The surface covered by this minibinder is a mostly helical patch of methionines and valines, bordered by positively charged arginines. It belongs to a Paracoccus protein containing the C-terminal domain of the chromosomal replication initiator DnaA.

The target sequence is: MTPAQIEEARAIAAQPGRAAVMRAIRDVSAQSGVPVGAIMGHDRRPRIVAARHLAMRVAHDAGVPLAEIGRVMGRDHTSVMHAVRKSPIRTEVRG

The starting binder, 63 residues long, is: PSREFREMLYELFKFFYRQDPDAEAIKETLLEAFSEDFREEGMSEEEAWKLLEEIAREVEAEQ

This is the structural model for those sequences.
């Protein structure tokens, strides 16, 4: 393979992840009513944070690696890992 | 195109532009990611690119 063919193959492989994250954000925004800008921003309100984490989980379920989700969303991959691996939300009181 | 769809493209463009101001790459990614959505809006590829160029100009003017 020529250097140009190798670089093209890398670009193609990288593009699906970014597009998939964008689509996950779109889907979560439509479902939750949280605007795309809020999902991608730094608003710490619980409802917006929940939507943001859901978008990360949707992207991960679509096969995007955690590090790539972090790069696309401008978040540290450890933060994405916690969001994706979080157990179902438990009530504050456990009986 | 619907107002919600255009707003979404604008917000995504703005976010990625602030990280890396490569407008051409961002337009290409958005065109690819939402190619189906553009068709559902009744837009040709040329019309979609023109919209993305308009959005790019708006974001660049804000910088």
């Amino acid at each position: 393979m020529t250097p140009a063919q190798i670089e093209e193959a890398r670009a193609i492989a990288a593009q699906p992840g970014r597009a998939a994250v964008m689509r996950a954000i779109r889907d979560v925004s439509a479902q939750s009513g949280v605007p795309v800008g809020a999902i991608m921003g730094h608003d710490r309100r619980p409802r917006i944070v929940a939507a943001r984490h859901l978008a990360m989980r949707v992207a991960h379920d679509a096969g995007v690696p955690l590090a790539e989700i972090g790069r696309v969303m401008g978040r540290d991959h450890t933060s994405v890992m916690h969001a994706v691996r979080k157990s179902p939300i438990r009530t504050e009181v456990r009986g | 195109p619907s107002r919600e769809f255009r707003e979404m493209l604008y917000e995504l463009f703005k976010f990625f532009y602030r990280q890396d101001p490569d407008a051409e790459a961002i337009k290409e990614t958005l065109l690819e990611a939402f190619s189906e959505d553009f068709r559902e809006e009744g837009m040709s590829e040329e019309e979609a690119w023109k919209l993305l160029e308009e959005i790019a100009r708006e974001v660049e003017a804000e910088q």

Two binder helices face the patch. On the first, Met8, Glu11, Leu12, Phe15 and Phe16 cover an area that includes the target's Val36, Met40 and Val72. On the second, Thr29, Leu30, Ala33, Phe34 and Asp37 follow the target helix from Arg18 to Arg26.

Each step mutates the working design, meaning the best binder so far, and is judged against it. All structures and changes in binding here come from computation, with none measured in an experiment.

What happens when the binder's Leu12 goes to Phe and Phe34 to Tyr, one mutation on each helix? Predicted affinity decreases. Leu12 normally rests on the target's Val36 and Met40, and Phe34 on its Met22, Arg23 and Arg26. Both replacements are larger, so crowding is plausible, but the variant has no reliable modelled pose in which to check.

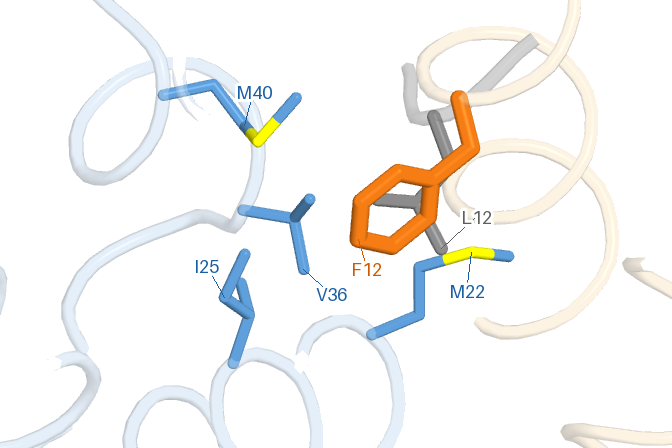
Binder Leu12 to Phe, with the old side chain in gray, the new one in orange, and target Met22, Ile25, Val36 and Met40 in blue. Here and below, any dashes link polar atoms that lie close in one sampled model; the text counts only contacts that most of the models share.

How does the binder respond to Phe16 to Tyr and Glu32 to Gln? Predicted binding is reduced. Phe16 lies against target Arg18, Met22 and Val72, while Glu32 only grazes the target. Tyrosine's hydroxyl could be costly to bury there, though the new contacts are uncertain and either mutation may be responsible.

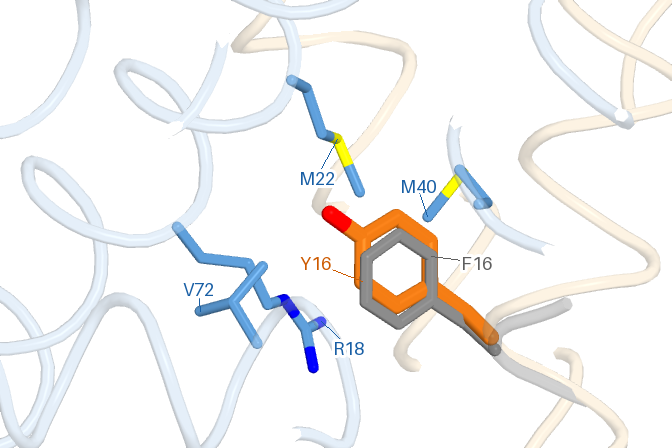
Binder Phe16 to Tyr, overlaid on the earlier pose beside target Arg18, Met22, Met40 and Val72.

What about Leu12 to Tyr with Glu32 to Val? Predicted affinity falls, and the binder cannot be placed with confidence. This is another rigid ring where leucine meets target Val36 and Met40, which suggests a poor match in shape. Valine is also a weak helix former and may add a cost of its own.

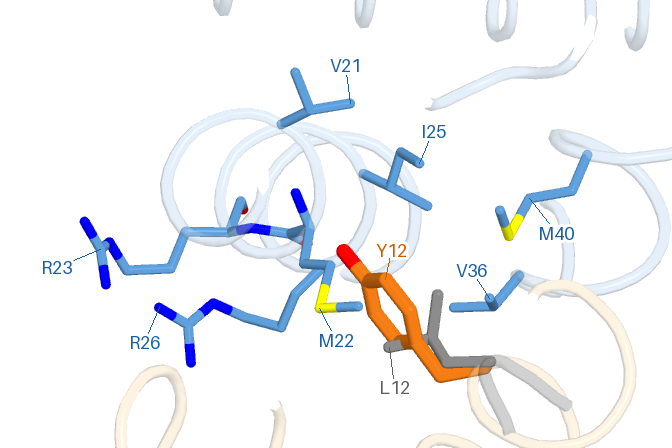
Binder Leu12 to Tyr, overlaid on the earlier pose near target Met22, Ile25, Val36 and Met40.

On the second helix, what comes of Ala33 to Val and Phe34 to Asp? The pair lowers predicted affinity. Ala33 sits against target Ala19 and makes a backbone hydrogen bond with target Arg23. No dependable pose emerges, but valine may be too wide for that spot, and aspartate is unlikely to replace a ring's packing on target Met22.

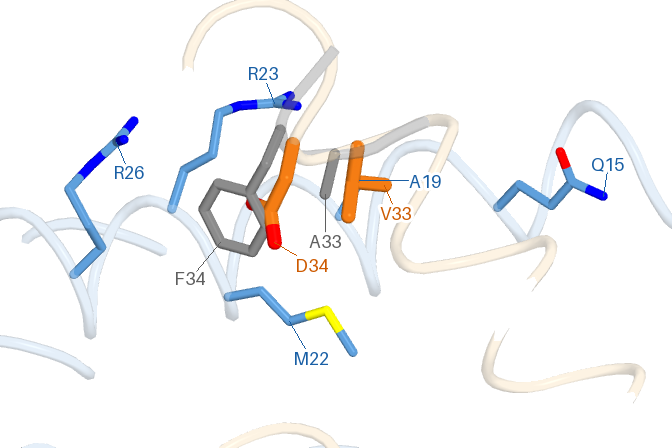
Binder Ala33 to Val and Phe34 to Asp, overlaid on the earlier pose by target Ala19, Met22, Arg23 and Arg26.

What do Leu12 to Met and Thr29 to Glu do together? Predicted affinity increases greatly. Met12 keeps leucine's contacts with target Val36 and Met40 and also reaches Met22, Ile25 and Arg26, probably because its unbranched chain can bend between them. On the second helix, Glu29 retains threonine's packing on target Arg18 and Met22 and adds a salt bridge, a pairing of opposite charges, with that arginine. Either mutation or both could supply the gain, and both enter the working design.

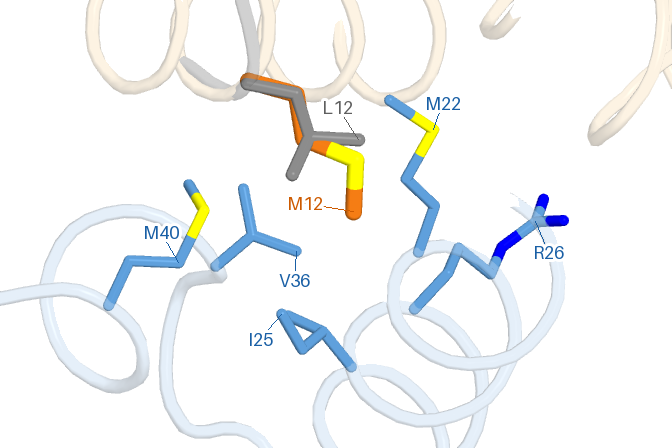
Binder Leu12 to Met among target Met22, Ile25, Arg26, Val36 and Met40.

From this new base, how do Phe34 to Trp and Asp37 to Tyr fare? Predicted binding is sharply reduced. Trp34 hydrogen bonds to the backbone of target Met22 and packs against Met22, Arg26 and Val36, but loses phenylalanine's contact with target Arg23. Tyr37 still touches target Arg26, without the salt bridge that aspartate makes. The added contacts apparently fail to repay those given up.

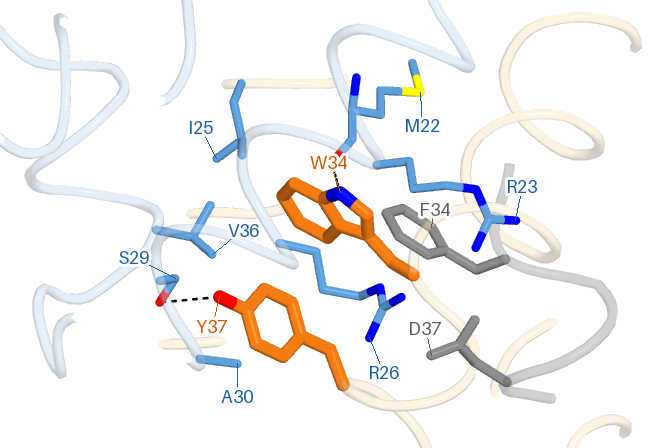
Binder Phe34 to Trp and Asp37 to Tyr, with target Met22, Arg23, Arg26 and Val36.

What if Glu11 goes to Tyr and Phe34 to Asp? Predicted affinity drops steeply, leaving no trustworthy pose. In the working design, Glu11 leans on target Val36 from the first helix. Tyrosine's effect there is unclear, since the other mutation puts a charge where a ring covers target Met22 and could account for the loss alone.

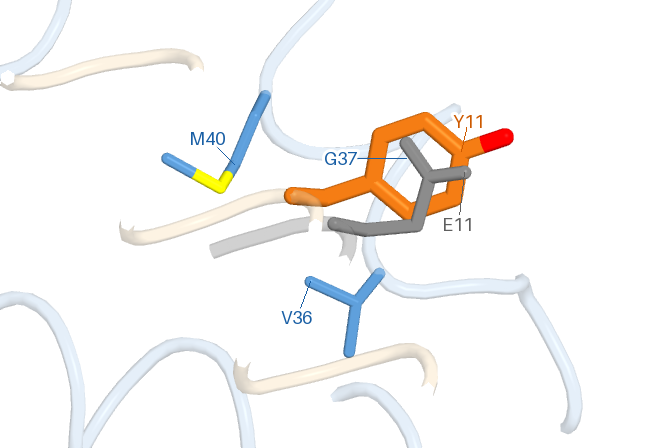
Binder Glu11 to Tyr next to target Val36, Gly37 and Met40.

And if Glu11 to Tyr is paired with Ala33 to Tyr? This also greatly reduces predicted binding. Ala33 now tucks its single methyl group against target Ala19 and Met22, where a tyrosine ring may not fit. The bound arrangement is unresolved, and Tyr11 could share the blame.

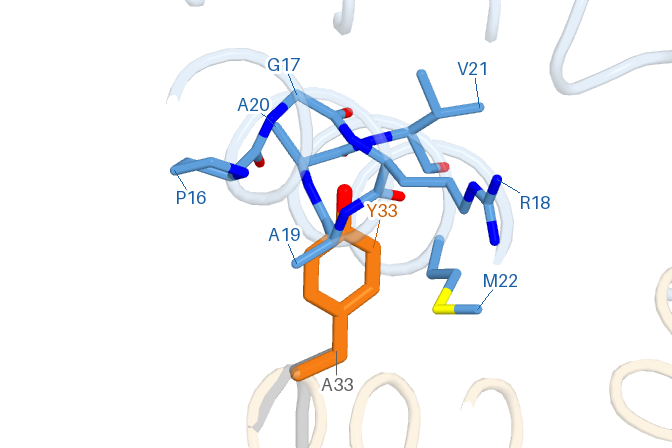
Binder Ala33 to Tyr, overlaid on the earlier pose near target Arg18, Ala19 and Met22.

On the first helix, what follows from Phe5 to Asp and Phe15 to Arg? There is a large decrease in predicted affinity. Phe5 only brushes target Arg26, but Phe15 covers target Met40 and Met73, a nonpolar pair likely to prefer a ring to a charge. Losing Phe5 might also unsettle the binder's fold, and there is no firm pose to help distinguish these explanations.

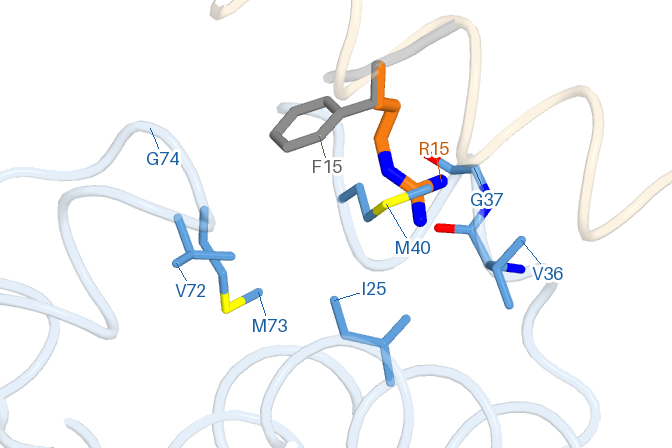
Binder Phe15 to Arg, overlaid on the earlier pose beside target Met40, Val72 and Met73.

What is the effect of Glu29 to Lys and Asp37 to Asn? Predicted binding is much weaker. The two acids form salt bridges with target Arg18 and Arg26, respectively. Lysine reverses one charge and asparagine removes the other, so lost attraction is a reasonable inference, although the variant's own contacts remain unknown.

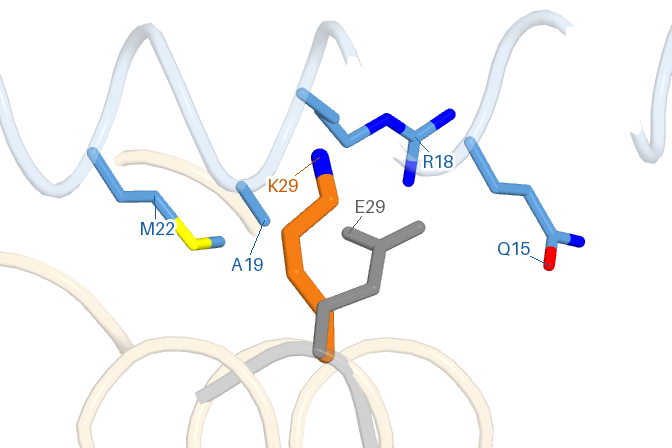
Binder Glu29 to Lys, overlaid on the earlier pose by target Gln15, Arg18, Ala19 and Met22.

Where do Phe16 to Ile and Glu28 to Arg take the design? Predicted binding is improved. Phe16 rests on target Met22 and Val72, whereas Ile16 only skims target Arg18, Met22 and Met40. Binder position 28, on the second helix, has no lasting contact with the target before or after, and binder Ala33 loses its packing on Met22. The contacts do not explain this gain. Both mutations are carried forward.

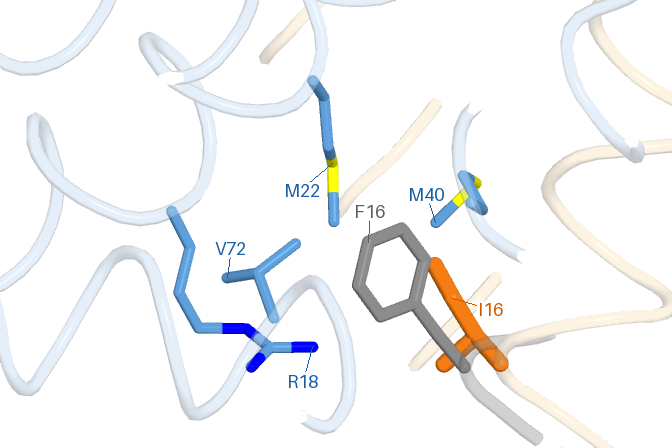
Binder Phe16 to Ile with target Arg18, Met22, Met40 and Val72.

How do Ala33 to Tyr and Asp37 to Thr compare with that working design? They cut predicted affinity substantially, and the binder's placement becomes uncertain. Tyrosine may obstruct the close approach to target Ala19 and Arg23, while neutral threonine cannot keep the salt bridge to target Arg26.

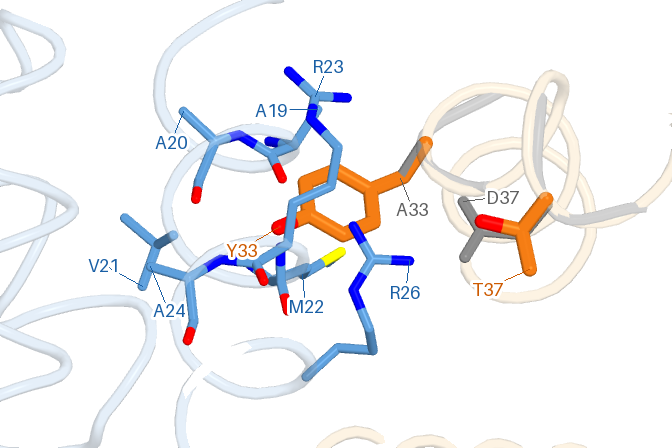
Binder Ala33 to Tyr and Asp37 to Thr, overlaid on the earlier pose near target Ala19, Arg23 and Arg26.

What does Phe34 to Asp do on its own? Predicted affinity decreases sharply, and here a single mutation is responsible. Phe34 spans target Met22, Arg23 and Arg26, while the aspartate variant finds no convincing pose. An acid might seem a natural partner for two arginines, but arginine also offers a hydrocarbon stem and a flat face. With the methionine, these seem to form a seat for a ring.

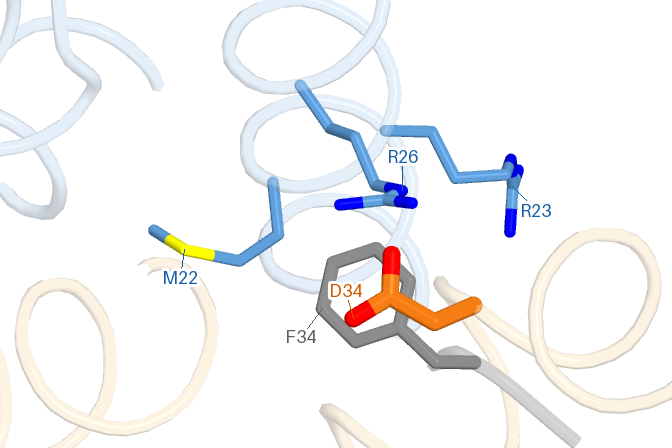
Binder Phe34 to Asp beside target Met22, Arg23 and Arg26.

What about the uncharged counterpart, Phe34 to Asn? Predicted binding is again greatly reduced, with no reliable pose. Asparagine is about the size of aspartate, so negative charge alone is unlikely to explain the previous step. The shared problem is probably the missing nonpolar surface against target Met22 and the two arginines.

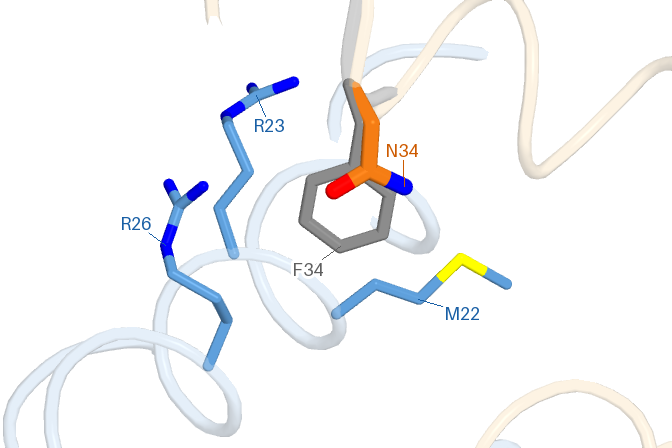
Binder Phe34 to Asn, overlaid on the earlier pose with target Met22, Arg23 and Arg26.

How does the design take Leu30 to Ser with Phe34 to Met? Predicted affinity falls a long way, and the new contacts cannot be assigned. Methionine is nonpolar but lacks the flat face that Phe34 presents to the target. Leu30 makes only glancing contact with target Met22 at this stage, though serine could weaken the binder's second helix.

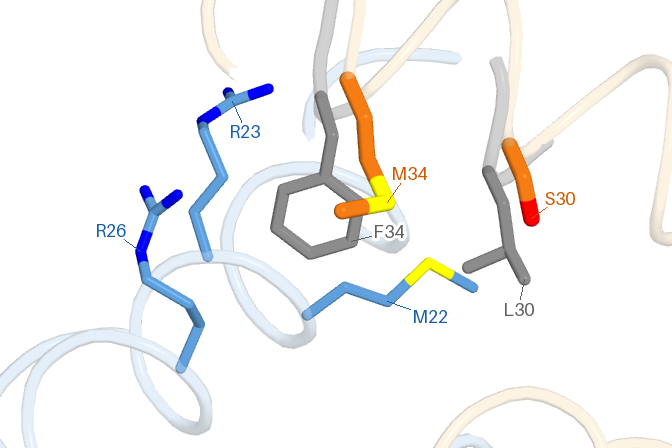
Binder Leu30 to Ser and Phe34 to Met, overlaid on the earlier pose by target Met22, Arg23 and Arg26.

What happens with Glu29 to Asp, which shortens the side chain by one carbon? Predicted affinity increases. Asp29 keeps the salt bridge with target Arg18 and the contact with target Met22, and now packs against Arg18 as well. Nearby, binder Ile16 gains packing on target Arg18, Met40 and Val72. The shorter acid may let the surfaces settle closer while preserving the charge pair. Asp29 joins the working design.

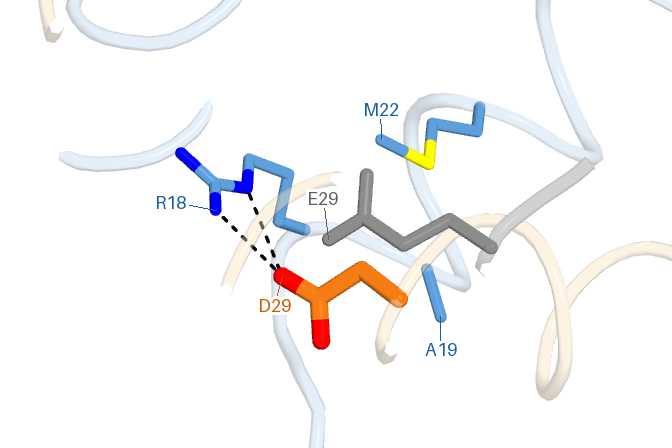
Binder Glu29 to Asp next to target Arg18, Ala19 and Met22.

What results from Phe15 to Thr and Ala33 to Leu? Predicted binding is strongly reduced. Threonine is probably too short to cover target Met40 and Met73 as Phe15 does, and leucine adds bulk where Ala33 meets target Ala19 and Met22. The variant yields no clear pose to confirm either idea.

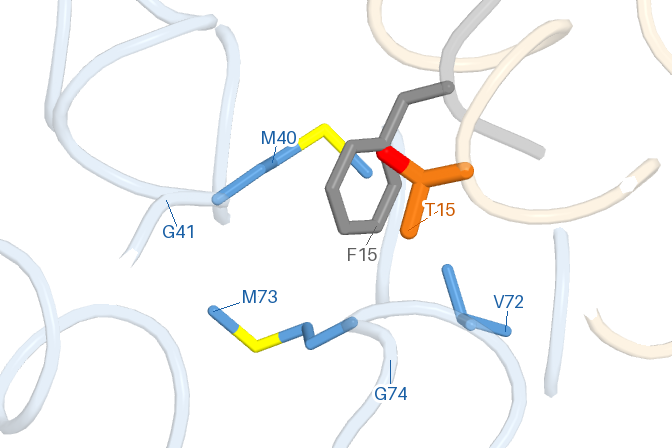
Binder Phe15 to Thr near target Met40, Val72 and Met73.

And how does Ala33 to Leu fare alongside Gln19 to Glu? The loss in predicted affinity is large, and the pose is again uncertain. From the first helix, Gln19 hydrogen bonds to the backbone of target Val72 and Gly74. Charged glutamate lacks the amide that lets glutamine donate such bonds, though crowding by Leu33 could also explain the result.

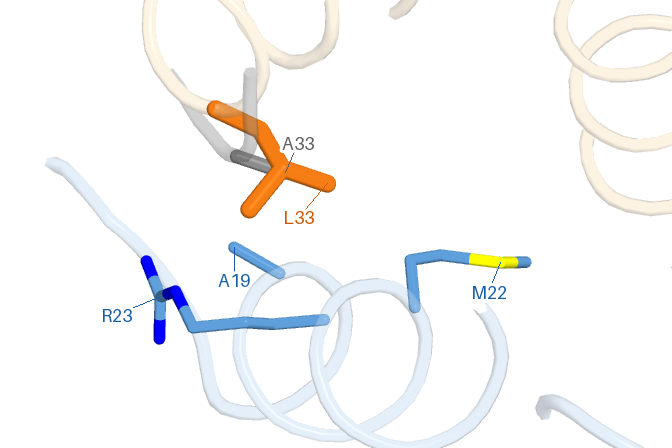
Binder Ala33 to Leu beside target Ala19, Met22 and Arg23.

The best design overall therefore carries Leu12 to Met, Phe16 to Ile, Glu28 to Arg and Thr29 to Asp. Its predicted binding is greatly improved over the start, and its interface is modelled with confidence.

Its sequence is: PSREFREMLYEMFKFIYRQDPDAEAIKRDLLEAFSEDFREEGMSEEEAWKLLEEIAREVEAEQ

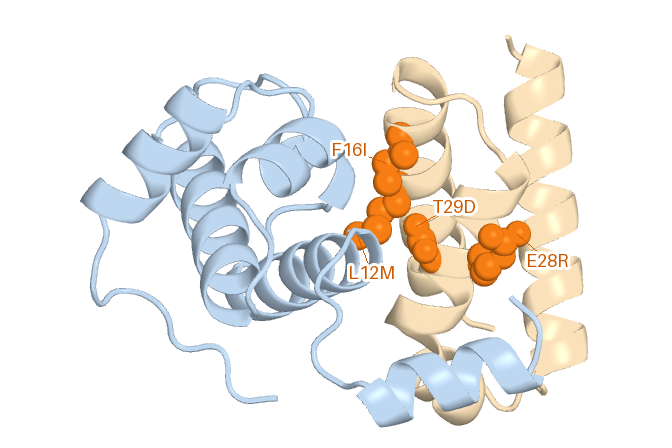
The whole final complex, with the target in pale blue, the binder in pale orange, and side chains that differ from the start as orange spheres.

Against this target, the predictions favor a closely fitted nonpolar center. Binder position 12 suits a flexible methionine that reaches from target Met22 to Val36 and Met40. Phenylalanine is preferred at binder position 34, against target Met22, Arg23 and Arg26, and on less direct evidence at 15, over target Met40 and Met73. The binder's Met8, Ile16 and Leu30 fill out the packing, while a small Ala33 appears to let the second helix lie close.

Around that center, the predictions favor acids facing the target's arginines. Binder Asp29 and Asp20 pair with Arg18, and binder Asp37 with Arg26, with aspartate preferred to glutamate at 29. The binder's Gln19 adds hydrogen bonds to the target backbone.

The clearest thing to avoid is a small polar or acidic residue at binder position 34. Paired mutations also argue, less decisively, against rings at 12, larger residues at 33, polar replacements at 15, and giving up the negative charge at 29 or 37.